The target is a bacterial endonuclease.

Target sequence: MWYVYVLQSLKNQNWFYKGSTPDLKRRFIQHSSGEVQSTKAYLPVRLVYYESYLTEKSARLRESNIKKSGSVWKPLMDRIKNSLLT

Starting nanobody, numbered sequentially rather than by an antibody scheme: EVQLVESGGRLVRTGGSLRLSCAASGFTFSGYSMGWFRQAPGKEREVVAAILYTFGVTWHADFVKGRFTISRDNAKNTVYLQMNSLKPEDTAVYYCAAQRGSGIKREEFFDYWGQGTQVTVSS

Backbone model:
Amino acid sequence: MWYVYVLQSLKNQNWFYKGSTPDLKRRFIQHSSGEVQSTKAYLPVRLVYYESYLTEKSARLRESNIKKSGSVWKPLMDRIKNSLLT
Amino acid sequence: EVQLVESGGRLVRTGGSLRLSCAASGFTFSGYSMGWFRQAPGKEREVVAAILYTFGVTWHADFVKGRFTISRDNAKNTVYLQMNSLKPEDTAVYYCAAQRGSGIKREEFFDYWGQGTQVTVSS
């Protein structure tokens, strides 16, 4: 299994990180301990979304589409934000 | 009102064991990440261990790895620190802390703090 995940900064609540990994627990520890440069300045973060794929290729394609396309990202971001209102 | 109350700190001999407890109230405990910090006299407070609400994953500082184990019991709203093979350099006030996020190493990530419990390790 490969995971595509979204972190939200608690320091800047409109800032989101999108990534993919075969080991979500280990990757989340790396982020939370300040070992990932792209999120270090935005700690603390929380995991607000993930989805799984059978293959690395599918997960990396999804990650790329989320990062490169606002028409892919915005509906996902809106769903995530709505889920956080409860 | 949020409260964190540490207990179990005492005088122990080098090589001994001790279990600290931290009882939490005033928030939904299972939704919070918890940490143990310590402060020796004349030193800055430092992170010892953390247990994140996300997946229940744990982290331990290198200087306690293999000797200390953080755990939690969500039914009892309690976080624990099992301390084995204690050394004189483990002498410190130990603090329980809580946060809504999952930051580990910096005390500013933690919103709530206990009063501390003294652990003294004699030779």
């Amino acid at each position: 299994m490969w995971y595509v995940y979204v972190l939200q900064s608690l320091k800047n609540q409109n800032w989101f990180y999108k990534g993919s990994t075969p080991d979500l627990k280990r990757r989340f520890i790396q982020h939370s301990s300040g070992e990932v440069q792209s999120t270090k300045a935005y700690l603390p973060v929380r995991l607000v979304y993930y989805e799984s794929y059978l293959t690395e290729k599918s997960a990396r394609l999804r990650e790329s589409n989320i990062k490169k396309s606002g028409s892919v990202w915005k509906p996902l971001m809106d769903r995530i934000k709505n889920s956080l209102l409860t | 009102e949020v409260q964190l109350v540490e207990s179990g700190g005492r005088l122990v001999r080098t090589g001994g064991s001790l279990r600290l407890s931290c009882a939490a109230s005033g928030f939904t405990f299972s939704g919070y990440s918890m940490g143990w910090f310590r402060q020796a006299p004349g030193k800055e407070r430092e992170v010892v261990a953390a247990i994140l609400y996300t997946f229940g994953v744990t982290w331990h500082a290198d200087f306690v790895k293999g000797r200390f184990t953080i755990s939690r019991d969500n039914a009892k709203n309690t976080v624990y620190l099992q301390m084995n093979s204690l050394k004189p350099e483990d002498t410190a006030v130990y603090y329980c802390a809580a946060q809504r996020g999952s930051g580990i190493k910096r005390e500013e990530f933690f919103d709530y703090w206990g009063q501390g419990t003294q652990v003294t390790v004699s030779s």

Every structure and every effect on binding described here comes from computation, not experiment.

## Ile104 to Asn

In the binder's CDR3, Ile104 rests against the target's Ser32 and Ser33, and its backbone hydrogen-bonds to that of Ser32. Does an Asn here outperform the starting design, our first incumbent?

No, it is predicted to bind less well. The design cannot be placed reliably on the target. Asn has the same backbone groups, so the loss may lie in Ile's nonpolar packing.

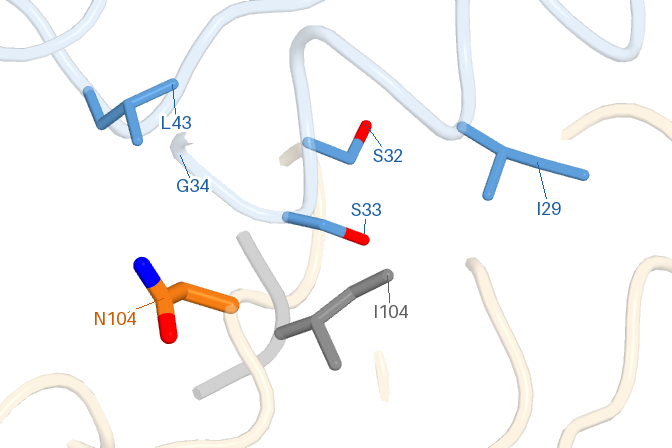
Ile104 to Asn near target Ser32 and Ser33, with the old side chain gray, the new one orange and target residues blue. These views use one predicted model apiece and draw its polar contacts as dashes; the text follows the consensus of the predictions, so the two can differ.

## Gly101 to Val

Gly101, also in CDR3, only grazes the target's Leu10, Pro44 and Val45. What should we expect from a swap to Val?

Binding is likely impaired, and no dependable structure emerges. A branched side chain may crowd this spot or restrict a backbone shape that glycine allows.

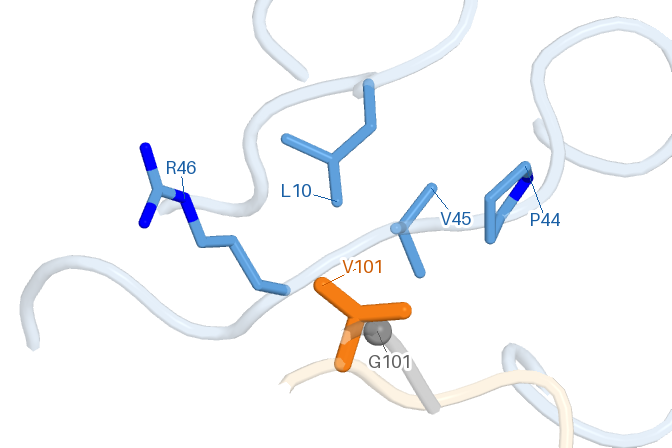
Gly101 to Val beside target Leu10, Pro44 and Val45.

## Phe55 to Arg

Phe55 in CDR2 lies against the target's Leu24, Lys25 and Leu47. Does Arg here make a weaker binder?

Yes, the prediction is weaker, with the binding geometry uncertain. Arg probably suits the leucines poorly, and it would bring a positive charge toward Lys25.

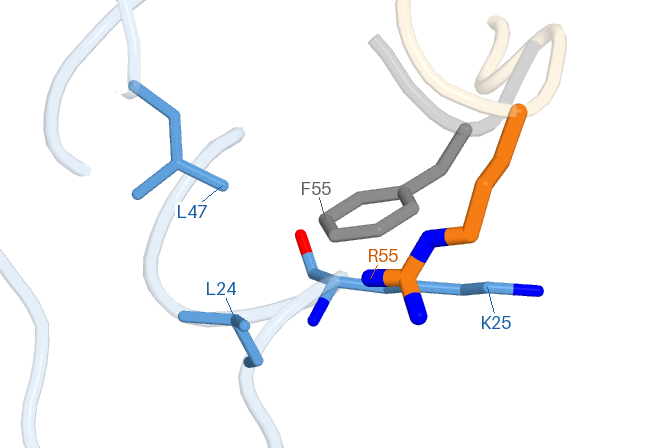
Phe55 to Arg, overlaid on the incumbent's pose, with target Leu24, Lys25 and Leu47.

## Thr58 to Phe

Thr58 in CDR2 just brushes the target's Ile29. Does the larger Phe outperform it?

No, they are predicted to perform alike, so Thr stays. The binder's neighboring Trp59 gains contact with Ile29, but Phe itself hardly reaches that residue, suggesting that its bulk goes unused.

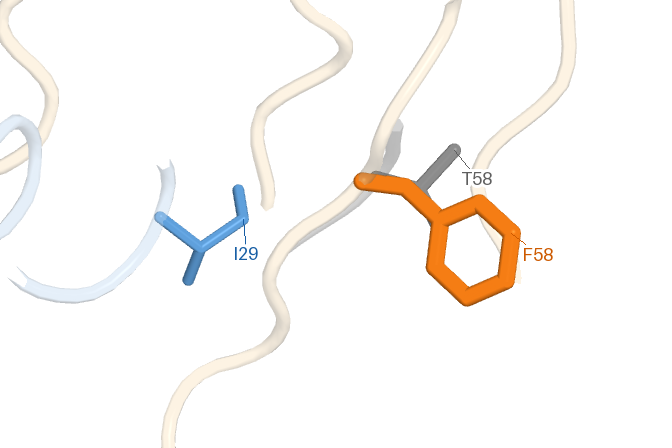
Thr58 to Phe near target Ile29.

## Ser102 to Pro

Ser102 in CDR3 touches the target's Phe28, and its backbone hydrogen-bonds to target Ser32 and to the backbone of Val45. How is Pro expected to fare?

It likely binds less well than the incumbent, and its contacts cannot be assigned with confidence. Pro lacks an amide hydrogen and constrains the chain, either of which could upset the backbone bonding.

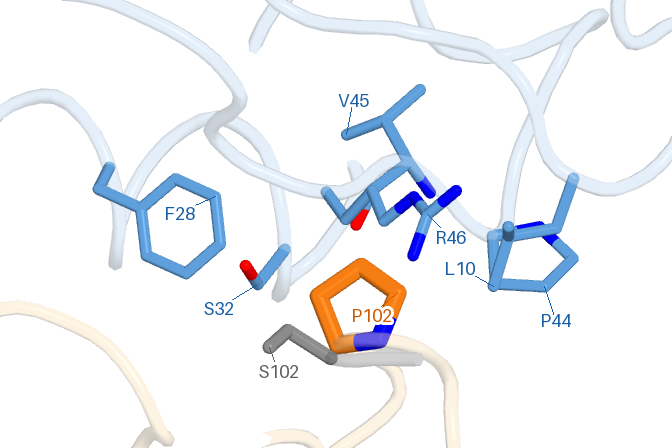
Ser102 to Pro among target Phe28, Ser32 and Val45.

## Gly101 to Tyr

The binder's Gly101 has no side chain to offer nearby target Leu10, Pro44 and Val45. Does adding the ring of Tyr weaken binding?

Yes, computed binding is weaker, with no settled arrangement on the target. As with Val, limited room or lost backbone freedom could be responsible.

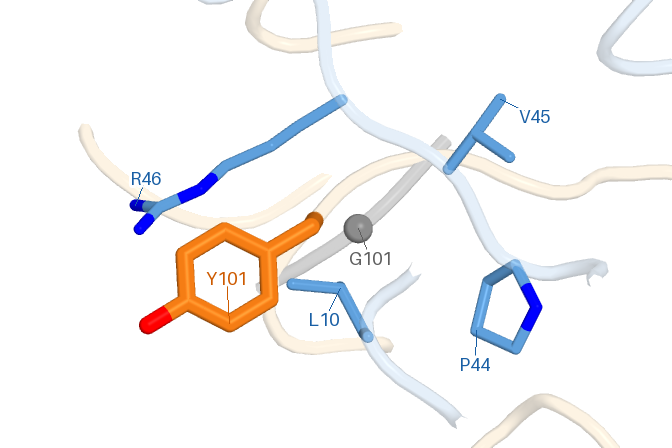
Gly101 to Tyr beside target Leu10, Pro44, Val45 and Arg46.

## Phe55 to Gln

This swap puts neutral, polar Gln where the binder's Phe55 meets target Leu24, Lys25 and Leu47. Does the design beat the incumbent?

No, it is predicted to underperform, and its placement is unclear. Since Gln and Arg both fall short, losing the hydrophobic ring is a likelier cause than charge alone.

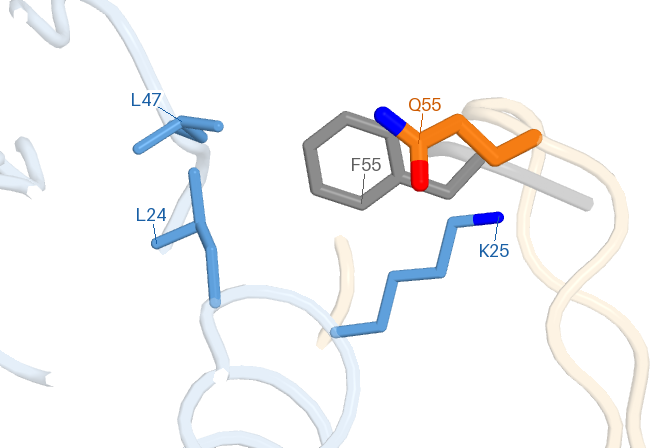
Phe55 to Gln, overlaid on the incumbent's pose, with target Leu24, Lys25 and Leu47.

## Phe109 to Tyr

Phe109 in CDR3 covers Leu43 and Pro44 in a target loop. What is the expected effect of Tyr, which adds a hydroxyl?

Binding likely improves, and this design becomes the incumbent. Tyr covers the same residues, so the contacts do not explain the gain. Its polar tip may suit a partly exposed site.

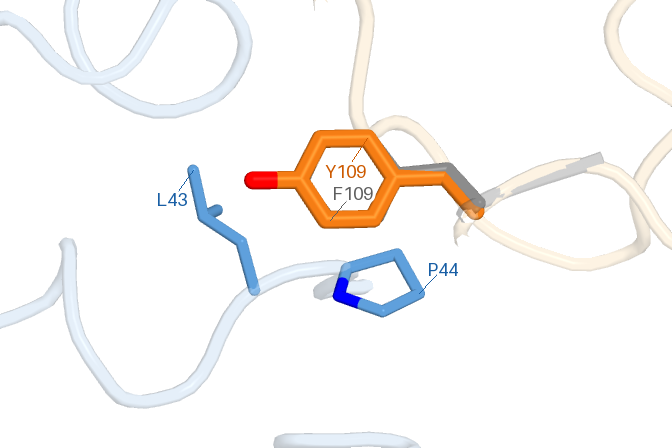
Phe109 to Tyr against target Leu43 and Pro44.

## Gly101 to Ala

With Tyr109 carried forward, the binder's Gly101 still skims target Leu10, Pro44 and Val45. Does Ala, just a methyl group larger, make a weaker binder?

Yes, it is predicted to be far weaker, and no trustworthy complex results. Small, branched and aromatic replacements all lose, which suggests that the loop needs glycine's flexibility or its lack of a side chain.

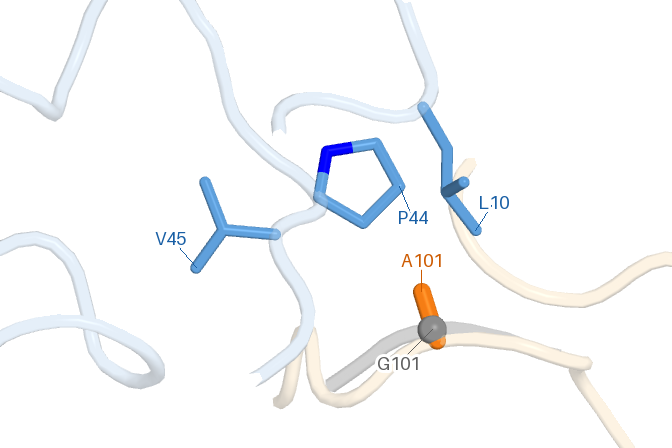
Gly101 to Ala beside target Leu10, Pro44 and Val45.

## Ile104 to Arg

In the incumbent, Ile104 leans on target Ser32 and bonds to its backbone. Does long, charged Arg do better?

No, its predicted binding is far worse, and where it would sit is uncertain. Taken with Asn, this points to a preference for a nonpolar side chain against this part of the target helix.

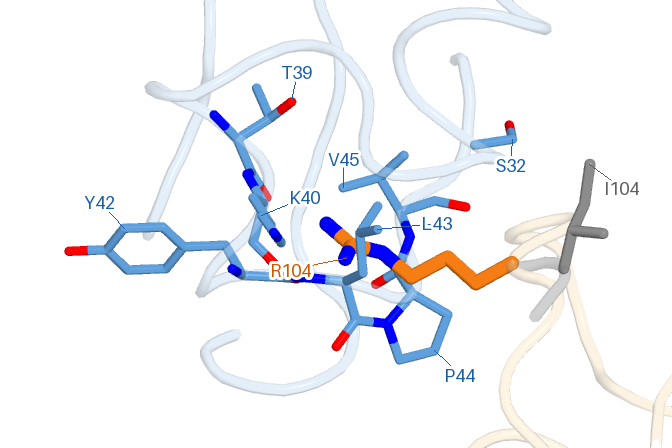
Ile104 to Arg, overlaid on the incumbent's pose, near target Ser32, Lys40 and Leu43.

## Ser102 to Ala

The binder's Ser102 holds a polar side chain near target Phe28, while its backbone bonds to Ser32 and Val45. What should removing the hydroxyl do?

Binding is expected to improve greatly, and Ala102 joins Tyr109 in the incumbent. Ala keeps the Phe28 contact and the Val45 bond but drops the bond to Ser32. Elsewhere, the binder's Gly31 gains a backbone hydrogen bond to target Arg46. Binder Leu52 and Tyr53 reach target Ile29 and Phe28 respectively, while binder Thr54 leaves Leu47. A plausible reading is that a nonpolar side chain suits Phe28, provided that, unlike Pro, it permits the backbone pairing.

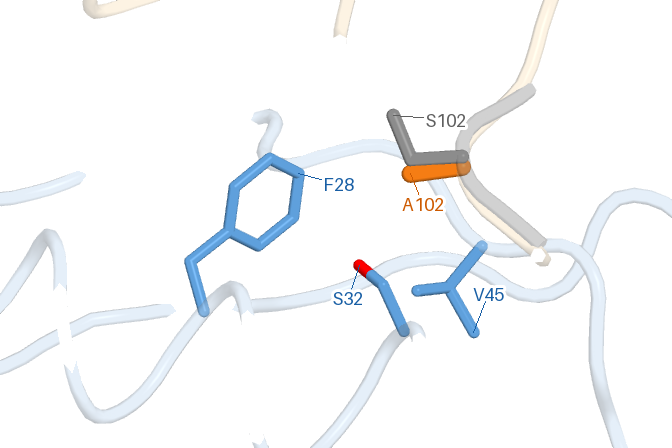
Ser102 to Ala among target Phe28, Ser32 and Val45.

## Arg100 to Tyr

Arg100 in CDR3 hydrogen-bonds through its backbone to target Arg46, bringing positive charges close together. Does Tyr here weaken binding?

No, modelled binding is essentially unchanged, and the incumbent stands. Tyr keeps the bond and settles against target Leu10 and Arg46, while binder Leu52 picks up Ser32. Neither the added packing nor removing the charge brings an evident benefit.

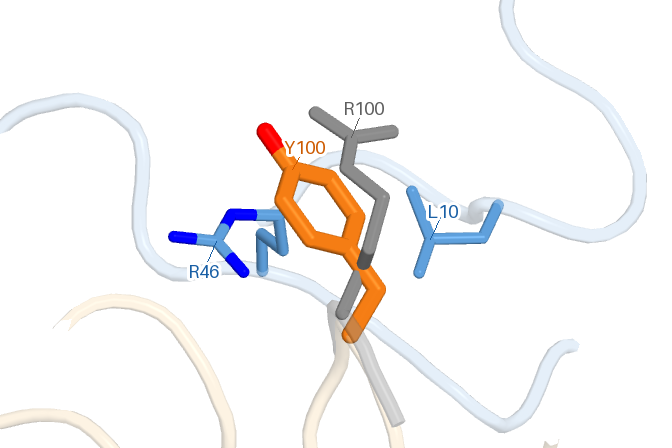
Arg100 to Tyr near target Leu10 and Arg46.

## Arg100 to Ala

Ala strips away most of the binder's Arg100 side chain, including the charge beside target Arg46. Does this design outperform the incumbent?

No, their predicted binding is similar, so Arg remains. The backbone bond to Arg46 persists with Arg, Tyr and Ala, which may be why the side chain matters so little.

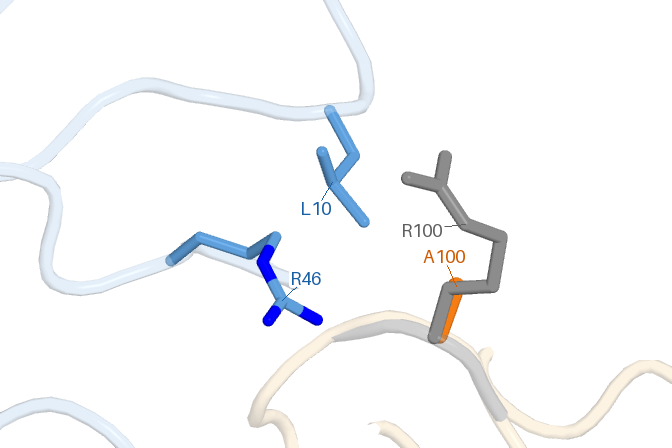
Arg100 to Ala near target Leu10 and Arg46.

## Gly31 to Gln

Gly31 in CDR1 now makes a backbone hydrogen bond to target Arg46. How should binding respond to Gln?

It is likely impaired. Gln finds no lasting contact, binder Tyr53 parts from target Phe28 and Arg46, and binder Arg100 loses its bond to Arg46. The added side chain may unsettle the neighboring loops.

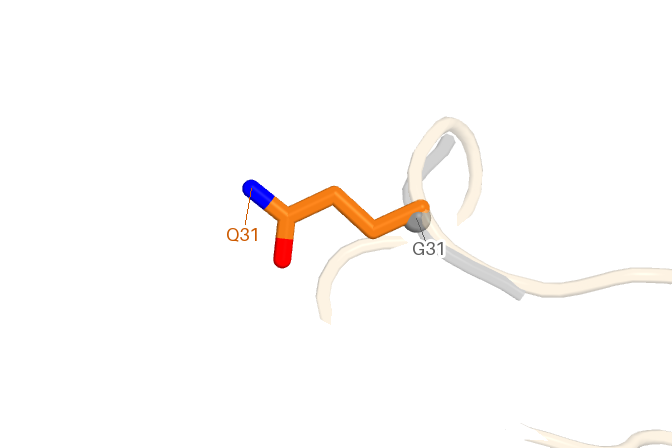
Gly31 to Gln, with no target residue close enough to draw.

## Ala102 to Met

The binder's Ala102 touches target Phe28 and pairs with the Val45 backbone. Does the longer Met make a weaker binder?

No, computed binding is about the same, and Ala is kept. Met preserves those interactions and extends over target Val45 and Arg46, while binder Leu52 meets Ser32. However, binder Gly31 loses its Arg46 bond, and binder Tyr53 comes off Phe28 and Arg46. The gains and losses may cancel.

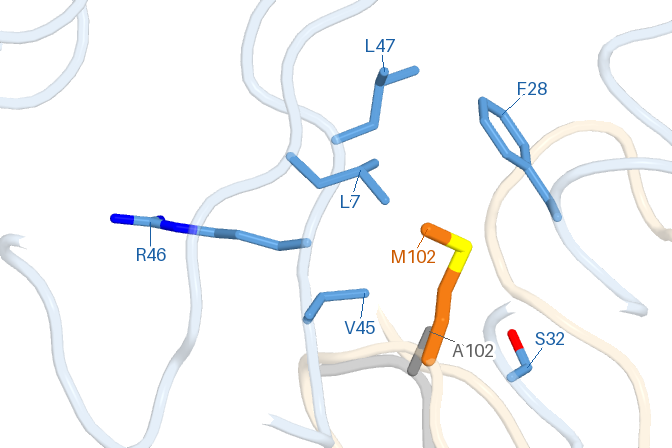
Ala102 to Met among target Phe28, Val45 and Arg46.

## Phe110 to Tyr

Phe110 in CDR3 has no consistent contact with the target. Can Tyr here outperform the incumbent?

Yes, it is predicted to bind better, and the swap is carried forward. Tyr makes no regular contact either, and binder Ile104 loses its packing against target Ile29, so the contacts leave the gain unexplained. An indirect effect on the shape of CDR3 is possible.

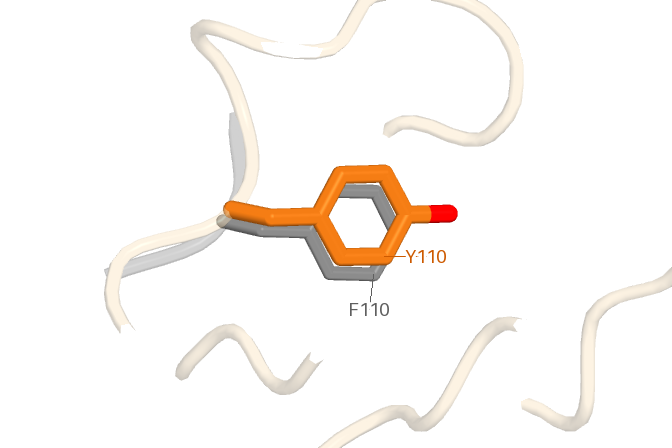
Phe110 to Tyr, with no target residue close enough to draw.

## Tyr109 to Trp

The binder's Tyr109 lies over target Leu43 and Pro44. Does the larger ring system of Trp weaken binding?

Yes, the prediction is weaker, so Tyr stays. Trp touches the same residues, and binder Lys105 even gains a hydrogen bond to the backbone of target Ser33. These contacts do not account for the decline, though Trp may fit the site less neatly.

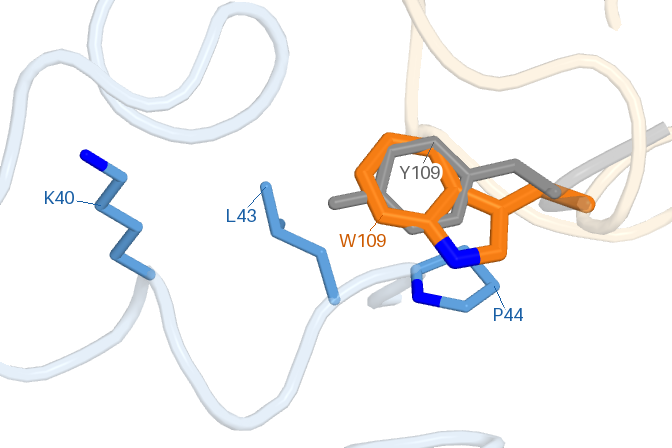
Tyr109 to Trp near target Lys40, Leu43 and Pro44.

## What the predictions favor

The best design combines Ser102 to Ala, Phe109 to Tyr and Phe110 to Tyr. Its complex is modelled with confidence, and it is predicted to bind far better than the start.

Final sequence: EVQLVESGGRLVRTGGSLRLSCAASGFTFSGYSMGWFRQAPGKEREVVAAILYTFGVTWHADFVKGRFTISRDNAKNTVYLQMNSLKPEDTAVYYCAAQRGAGIKREEYYDYWGQGTQVTVSS

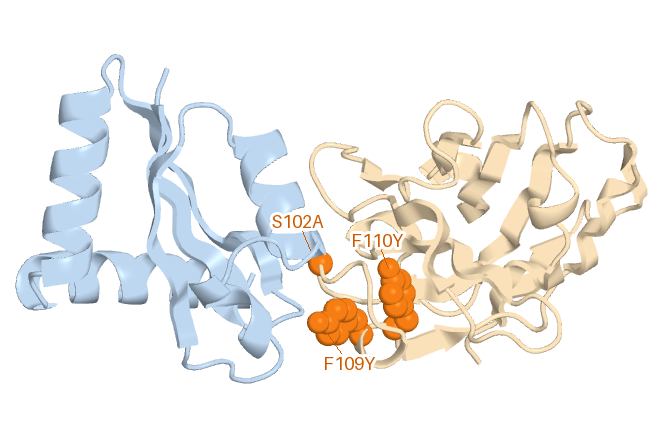
The final complex, with the target pale blue, the binder pale orange and side chains that differ from the start as orange spheres.

The predictions favor a largely hydrophobic CDR2 against the target helix bearing Phe28 and Ile29. Binder Leu52, Tyr53, Thr54, Val57 and Trp59 line this surface, though none is varied here. Phe55 covers target Leu24, Lys25, Leu47 and Tyr50, and is preferred over polar or positively charged replacements.

In CDR3, they favor nonpolar residues that preserve backbone hydrogen bonds: Ala or Met at 102, pairing with target Val45, and Ile at 104, pairing with target Ser32. Tyr is the best of the rings tried at 109, over target Leu43 and Pro44, and it also helps at 110 without steady contact. Binder positions 58 and 100 accept the swaps tried but gain nothing from them.

For predicted binding, keep the binder's Gly31 and Gly101, and avoid Arg or Gln at 55, Pro or Ser at 102, Asn or Arg at 104, and Trp at 109.